# Shaping a minibinder for a phosphoesterase domain

Target, a calcineurin-like phosphoesterase domain-containing protein from a Desulfobacteraceae bacterium: MECSKRIGLLADSHGNLESILKGVVCLNNAQSNILIHLGDIFDSLRNDNLYEIFETIDRNGFMTVKGNNDFQIETMLNNGHFFDLPLIKKKKIISFLKHMPMRLVDENICFTHSLPFNSVRSFYEPVDTGTTDRALQLFNETLYKVIFCGHSHSSVLFRWSSGNVTREQIKPNETILFNSSERYIIIVGSSDNGECGVFDRDQMSYRRIYLHQ

Starting binder, 66 residues: MTLRLTIEFILNRDMIETIEEIAESEGLSKEEAAKEFLREYPSMPADYEVEEVEFDGDRATITIVI

A model of the two together, with the target as the first chain:
């Protein structure tokens, strides 16, 4: 039986193990073939479940990109924080964080945490500031057809069409069909807030899934 | 079904050190050491093949087919 390429997306779980577990169930029910976490898996302020979260991400085969809070947790671990976590578990988490890539790219489709500019500091710059200014900059500085990112915890899209950029809300459970003549930046909502999404590579569509219904 | 992904790393100091350590200890080029680095990426799919590795300044890209 032929399977569609459906990419299940989580973002900004911020140390919330339960949200990751619920997200996995949701994305599996949506028949996702590949799971990507867009970063901020961990959180520097909600950090009492580091190993369990690592294990859940690893066991479920998530591909990941690095977020600013993942970088912060890595820094804290390298500086000797978390004395009550066994050294062997710390080493596994450090290795996981150390190997997180900045970006995943499928042809002209990009998966990133925030701005895909060439610096670690771009982790901290959300694309969505309530205006189109940063989205326009990103469209001008890249050639991607679609960019999926998180960081701002909003569920919006930016649409480039005929030289104009609009910022649009994505309704809960809405499906966006990507037009061949347009370009898009999709903000995937925070899994901590019950959000996830499915990108259907074959149909070139994105569905926002909101779990608090 | 296959998916072709390019995994892009913007190299920070720790990643550069890791790749250089692999290259030195294994007697490998930077490109081959980067392939070994990818094998330590913990969330890799069960089946994949490395198609391409490219090193350009502080950027490394590894293309895999799943």
């Amino acid at each position: 039986m032929e399977c569609s390429k459906r990419i299940g997306l989580l973002a900004d779980s911020h140390g919330n193990l339960e949200s990751i577990l619920k997200g996995v169930v949701c994305l599996n029910n949506a028949q996702s073939n590949i799971l990507i976490h867009l970063g901020d898996i961990f959180d520097s302020l909600r950090n009492d479940n580091l190993y369990e979260i690592f294990e859940t991400i690893d066991r479920n085969g998530f591909m990941t990109v690095k977020g600013n809070n993942d970088f912060q947790i890595e820094t804290m671990l390298n500086n000797g924080h978390f004395f009550d976590l066994p050294l062997i578990k710390k080493k596994k988490i450090i290795s996981f964080l150390k190997h997180m890539p900045m970006r995943l790219v499928d042809e002209n489709i990009c998966f990133t945490h925030s701005l895909p500019f060439n610096s670690v500091r771009s982790f901290y710059e959300p694309v969505d500031t309530g205006t189109t200014d940063r989205a326009l900059q990103l469209f001008n500085e890249t050639l991607y057809k679609v960019i999926f990112c998180g960081h701002s915890h909003s569920s919006v899209l930016f649409r480039w069409s005929s030289g104009n950029v609009t910022r649009e809300q994505i309704k809960p459970n809405e499906t966006i069909l990507f037009n061949s003549s347009e370009r898009y930046i999709i903000i995937v909502g925070s899994s901590d807030n019950g959000e996830c999404g499915v990108f259907d590579r074959d149909q070139m569509s994105y569905r926002r899934i909101y779990l608090h219904q | 079904m296959t998916l072709r992904l390019t995994i892009e790393f913007i190299l920070n100091r720790d990643m550069i050190e890791t790749i250089e350590e692999i290259a030195e200890s294994e007697g490998l080029s930077k490109e081959e050491a980067a392939k070994e680095f990818l094998r330590e990426y913990p969330s890799m799919p069960a089946d994949y093949e490395v198609e391409e590795v490219e090193f350009d300044g502080d950027r490394a890209t590894i293309t895999i087919v799943i």

The site spans the target's strand from Met102 to Asp106, the helix carrying Phe96 and His99, and nearby surface around Ile34 and Met63. Every structure and effect on binding described here is computed, not measured. Each step mutates the binder and is compared with the baseline, the best design so far.

## The binder's strands

Q: Step 1 makes I7K in strand 1 and R59I in strand 3. What happens?

A: A large predicted loss, with no reliable placement of the binder. Binder Ile7 had rested against target Met63, Pro101 and Leu104, a greasy patch probably ill suited to lysine's charge. R59I also removes a side chain that hydrogen-bonded to target Asn118, so the blame cannot be divided.

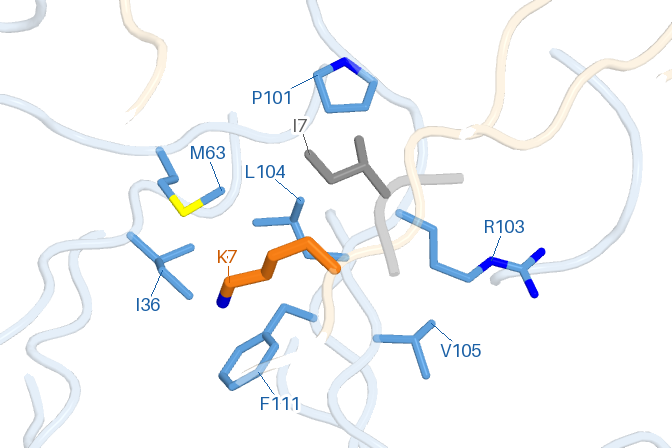
I7K on the earlier pose near target Met63, Pro101 and Leu104, with the old side chain gray, the new orange and target residues blue. Here and below, any dashes link polar atoms that lie close in one sampled model; only those that persist from model to model count as bonds in the text.

Q: How does step 2 fare, with L3F near the N-terminus and E8I in strand 1?

A: It brings a predicted loss, and the pose is again uncertain. Binder Leu3 had touched target Lys5 and Ile34, while binder Glu8 formed backbone hydrogen bonds and a salt bridge to target Arg103. Isoleucine cannot make that bridge, and phenylalanine may be too bulky.

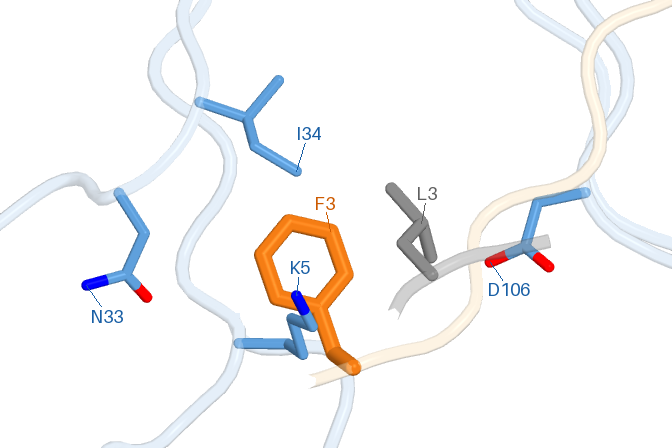
L3F on the earlier pose, near target Lys5 and Ile34.

## Around target His99

Q: Step 3 puts F37L in helix 2 and Y41W in the following loop. Does it matter?

A: Predicted binding is essentially unchanged. Binder Leu37 only grazes target His99, and binder Trp41 keeps tyrosine's contact with target His99 and Pro101 but not its hydrogen bonds to Thr64. New contacts from binder Met15 and Ser43 may compensate. Neither mutation is kept.

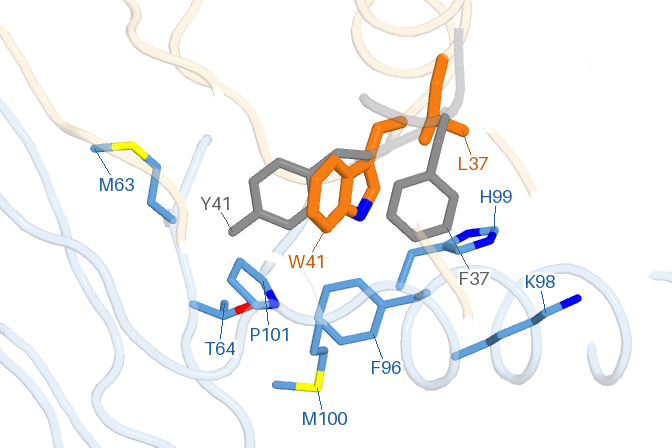
Y41W and F37L beside target Thr64, His99 and Pro101.

Q: What comes of step 4, M15Q in helix 1 with Y41N?

A: The result is a large predicted gain. Binder Met15 had hardly reached target Lys98 and Met100, whereas glutamine hydrogen-bonds to their backbone. Binder Asn41 trades the bonds to target Thr64 for one to the His99 backbone. Amides plausibly suit the exposed backbone at this helix end, though neither is tested alone. The pose also shifts, with binder Glu8 replacing Thr6 as the backbone partner of target Val105. Both mutations enter the baseline.

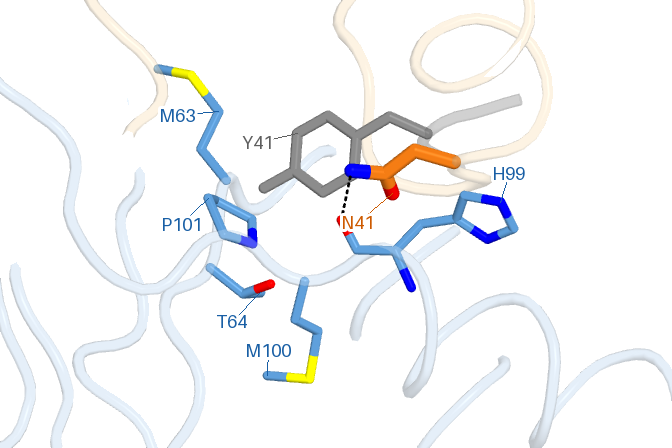
Y41N near target Thr64, His99 and Pro101.

Q: And step 5, with F37L and E40D, both in helix 2?

A: This pair gives a large predicted loss. Binder Leu37 still meets target His99, but Asp40 has no lasting contact where Glu40 had hydrogen-bonded to target Ser95 and His99. Binder Asn41 also loosens against that histidine. Since F37L appeared in a neutral step, the shorter aspartate is the likelier cause.

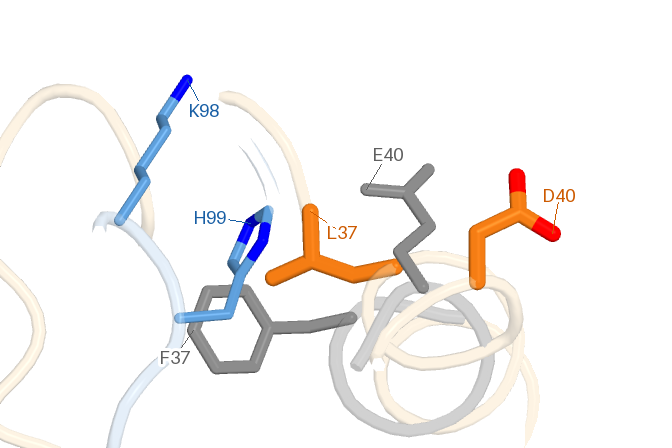
F37L and E40D near target Lys98 and His99.

## The N-terminus and the strand edge

Q: Step 6 tries L3Y and L5V at the start of the chain. What follows?

A: A predicted loss. Binder Tyr3 leaves target Ile34 for Cys3, Ser4 and Lys5, while binder Val5 keeps leucine's partners. Giving up that hydrophobic contact at position 3 may be the cost.

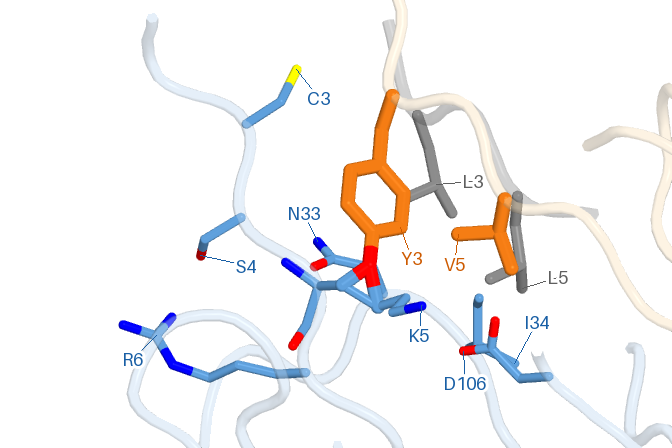
L3Y and L5V near target Cys3, Lys5 and Ile34.

Q: Where does step 7 lead, with T6K in strand 1 and R59E in strand 3?

A: To a predicted gain. Binder Arg59 had sat near target Arg103, positive against positive; glutamate makes a salt bridge there and hydrogen-bonds to target Asn118. Binder position 6 only brushes target Val105 and Asp106 either way, so the charge reversal is the probable, though not isolated, cause. The baseline takes both mutations.

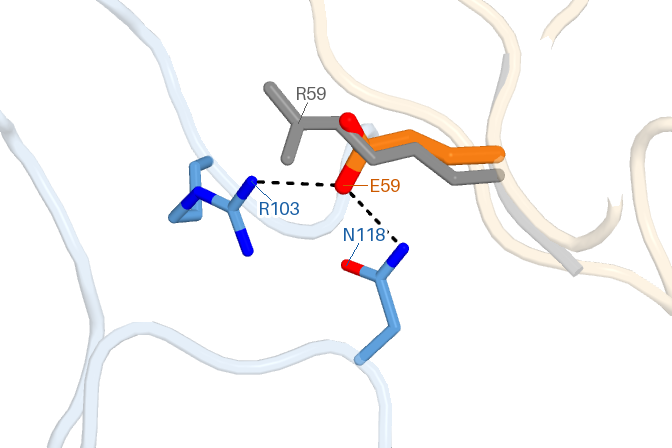
R59E with target Arg103 and Asn118.

## The loop after helix 2 and its partners

Q: Step 8 pairs L3Y with the loop mutation S43H. What is the effect?

A: The model predicts a large loss. Binder Ser43 had hydrogen-bonded to the backbone of target Ile57 and Phe62; histidine drops those bonds and leans on target Thr64 and Phe96. Binder Tyr3 again leaves target Ile34, so both may contribute.

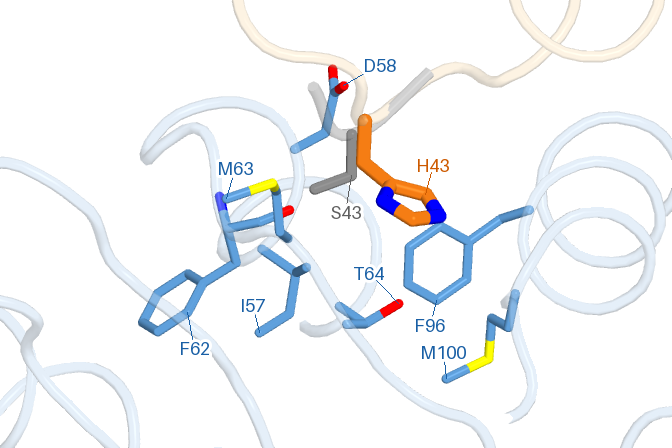
S43H among target Ile57, Phe62, Thr64 and Phe96.

Q: What if S43H comes with I7A, as in step 9?

A: Again the predicted loss is large. Binder Ala7 reaches target Pro101 but gives up isoleucine's contacts with Met63, Leu104 and Asp106, probably underfilling that patch. Binder His43 bonds to target Asp58 and the Phe62 backbone, but no longer to Ile57.

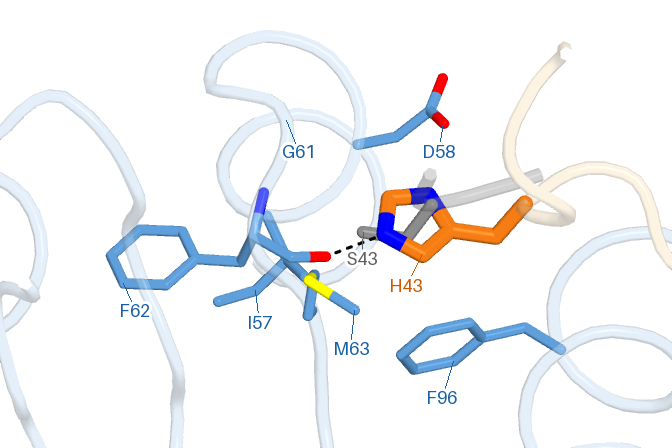
S43H near target Ile57, Asp58, Phe62 and Phe96.

Q: And S43H with L5V, in step 10?

A: Another large predicted loss. Binder Val5 keeps target Ile34 but loses Arg201. Binder His43 touches target Phe54, Ile57, Asp58 and Phe96 and hydrogen-bonds to Asp58, yet lacks serine's bonds to the backbone. Broader contact seems a poor substitute for a small, well-placed hydroxyl.

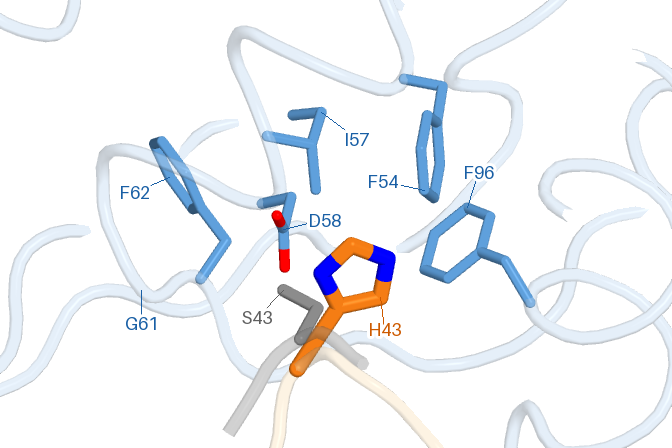
S43H among target Phe54, Ile57, Asp58 and Phe96.

Q: Step 11 introduces E8P in strand 1 and E40K in helix 2. How do they do?

A: They produce a large predicted loss, and no trustworthy pose emerges. Proline lacks the backbone NH used in strand pairing, so it probably disrupts the pairing of binder position 8 with target Val105. E40K meanwhile reverses the charge of a residue lying against target His99.

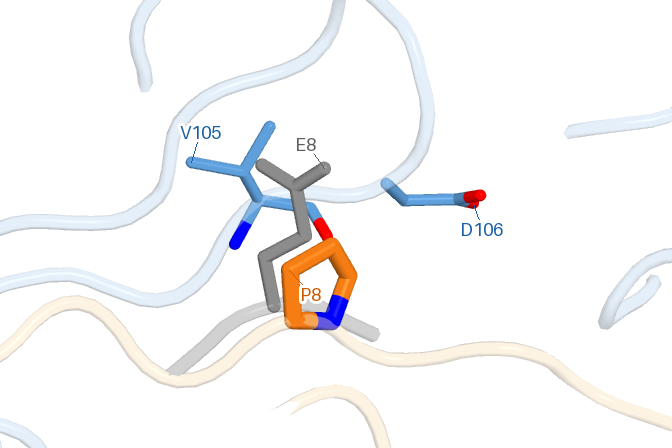
E8P beside target Val105 and Asp106.

Q: What about the adjacent loop mutations S43H and M44F in step 12?

A: A predicted loss results. Binder His43 merely skims target Gly61, without serine's hydrogen bonds. Binder Phe44, replacing a methionine that hardly engaged, reaches target Met63. However, binder Pro45 loses target Met63 and binder Pro42 loses target Phe54, suggesting a displaced loop.

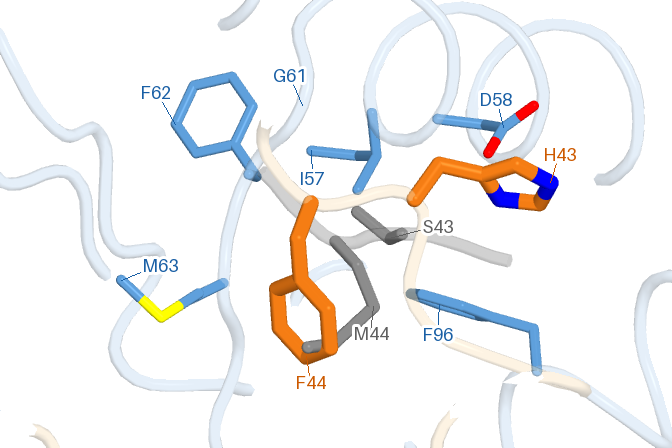
S43H and M44F near target Gly61, Phe62 and Met63.

Q: Step 13 combines L3Y with L38F in helix 2. Which way does it go?

A: Toward a predicted loss. Binder position 38 makes no lasting target contact as either residue, while binder Tyr3 swaps target Ile34 for Lys5. That points to the tyrosine, although an effect of Phe38 within the binder remains possible.

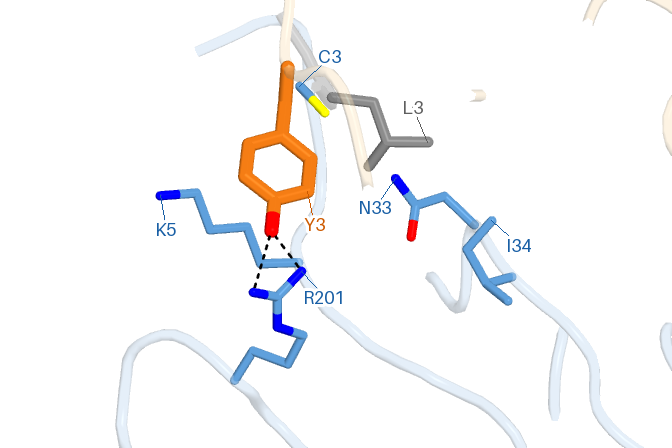
L3Y near target Lys5 and Ile34.

Q: What does step 14 do, with M44F and, at the C-terminus, I66L?

A: It yields a predicted loss. Binder Phe44 gains target Met63 and Leu66 retains it, but binder Phe9 loses it. Crowding around that methionine is conceivable; the contacts do not settle the cause.

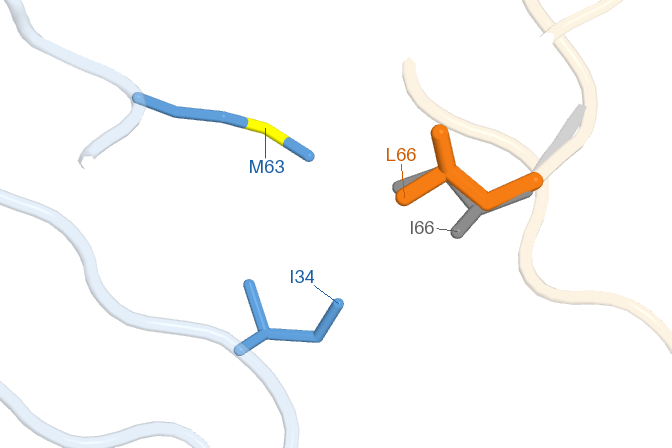
I66L near target Ile34 and Met63.

## Strand 1 and the flanking contacts

Q: Step 15 makes I10A in strand 1 and E40N in helix 2. What is the outcome?

A: A predicted loss. Binder Asn40 preserves glutamate's contacts. Binder Ala10 still pairs with the backbone of target Met102 and Arg103 but no longer reaches Val105, and binder Glu59 loses its salt bridge. Isoleucine's bulk may help organize this corner.

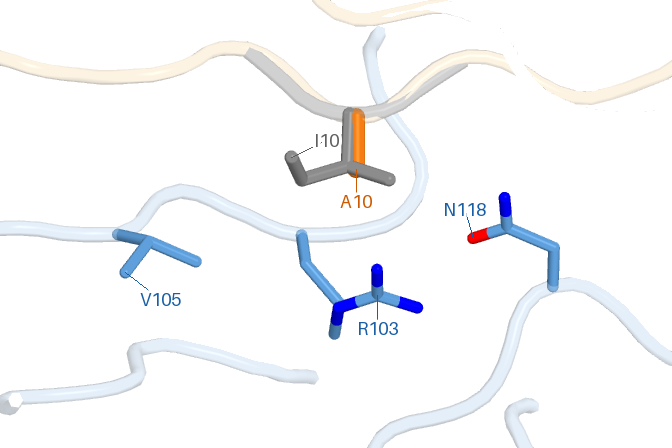
I10A near target Arg103, Val105 and Asn118.

Q: Step 16 combines E40S with N41Y, which restores the starting tyrosine. What changes?

A: The pair shows a predicted loss. Binder Ser40 scarcely reaches target Ser95 and His99. Binder Tyr41 regains a bond to target Thr64 and touches Phe96, His99 and Met100, but lacks asparagine's bond to the His99 backbone. This fits step 4, without isolating position 41.

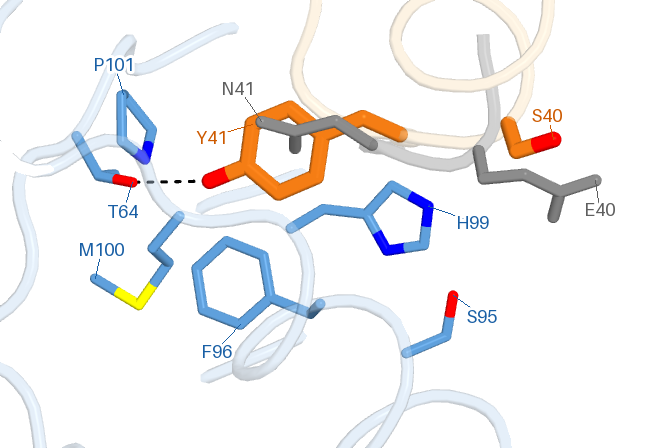
N41Y and E40S near target Thr64, Ser95 and His99.

Q: How do F9D in strand 1 and I66R at the C-terminus perform in step 17?

A: The predicted loss is large, and the binder finds no dependable position. Binder Phe9 had covered target Met63, Pro101 and Leu104, and binder Ile66 also met that methionine. As in step 1, placing charge against this nonpolar patch is probably costly.

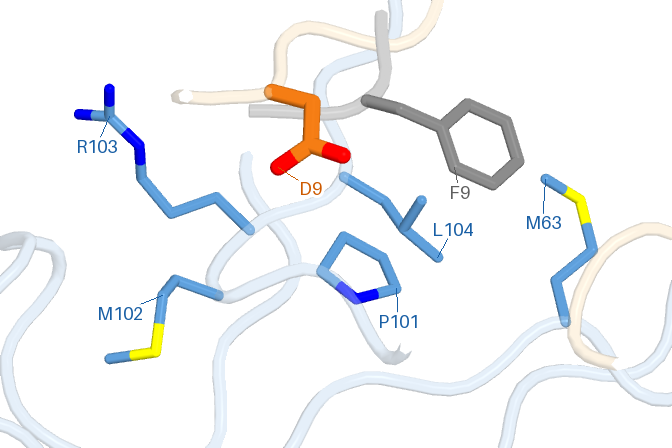
F9D near target Met63, Pro101 and Leu104.

Q: What happens in step 18, with I10T and the loop mutation D58L?

A: A large predicted loss follows. Binder Thr10 keeps the strand pairing and adds a hydrogen bond to target Arg103 but, like alanine, loses Val105. Binder Leu58 has no stable contact where aspartate had only grazed target Asn118. These modest changes do not fully explain the size of the loss.

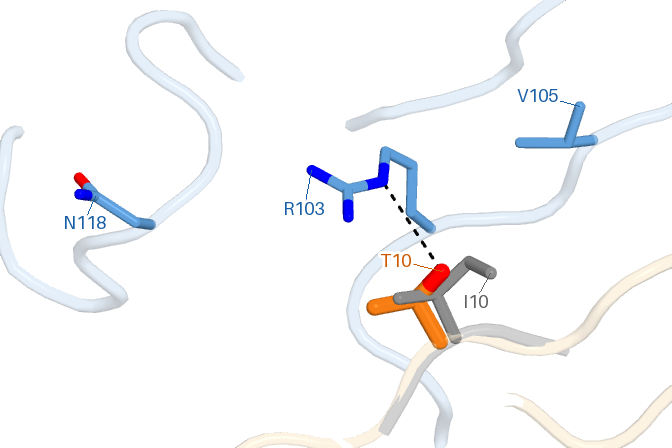
I10T near target Arg103, Val105 and Asn118.

## What this target wants

The best design comes from step 7. It carries T6K, M15Q, Y41N and R59E, for a large predicted gain over the start.

Final binder: MTLRLKIEFILNRDQIETIEEIAESEGLSKEEAAKEFLRENPSMPADYEVEEVEFDGDEATITIVI

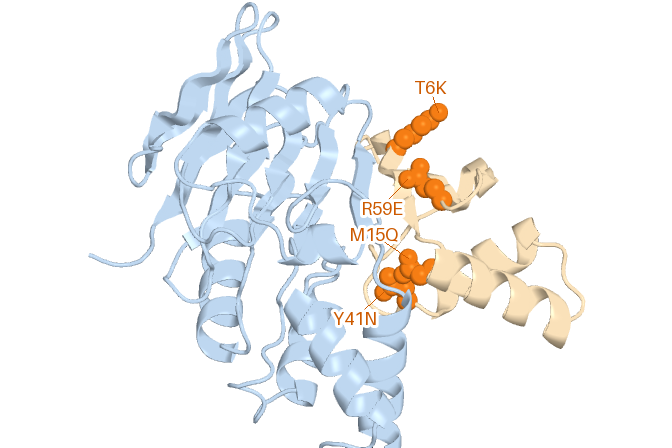
The final complex, with the target pale blue, the binder pale orange and side chains that differ from the start as orange spheres.

Mutations always came in pairs, so single-position preferences are inferences. The predictions favor a binder strand paired through positions 8 and 10 with the backbone of target Met102, Arg103 and Val105. They favor sizeable hydrophobic side chains along it: Ile7 and Phe9 over target Met63 and Leu104, Ile10 against target Val105, and Leu3 and Leu5 beside target Ile34.

Around that core, they favor polar groups that reach the target's backbone: binder Gln15 and Asn41 at the helix end around target His99, and the small binder Ser43 at target Ile57 and Phe62. Glutamate is preferred at binder position 40, against target His99, and at 59, opposite target Arg103.

The predictions argue against charge on the hydrophobic patch, proline in the paired strand, smaller side chains at binder positions 7, 10 and 40, and rings at 3, 43 and 44.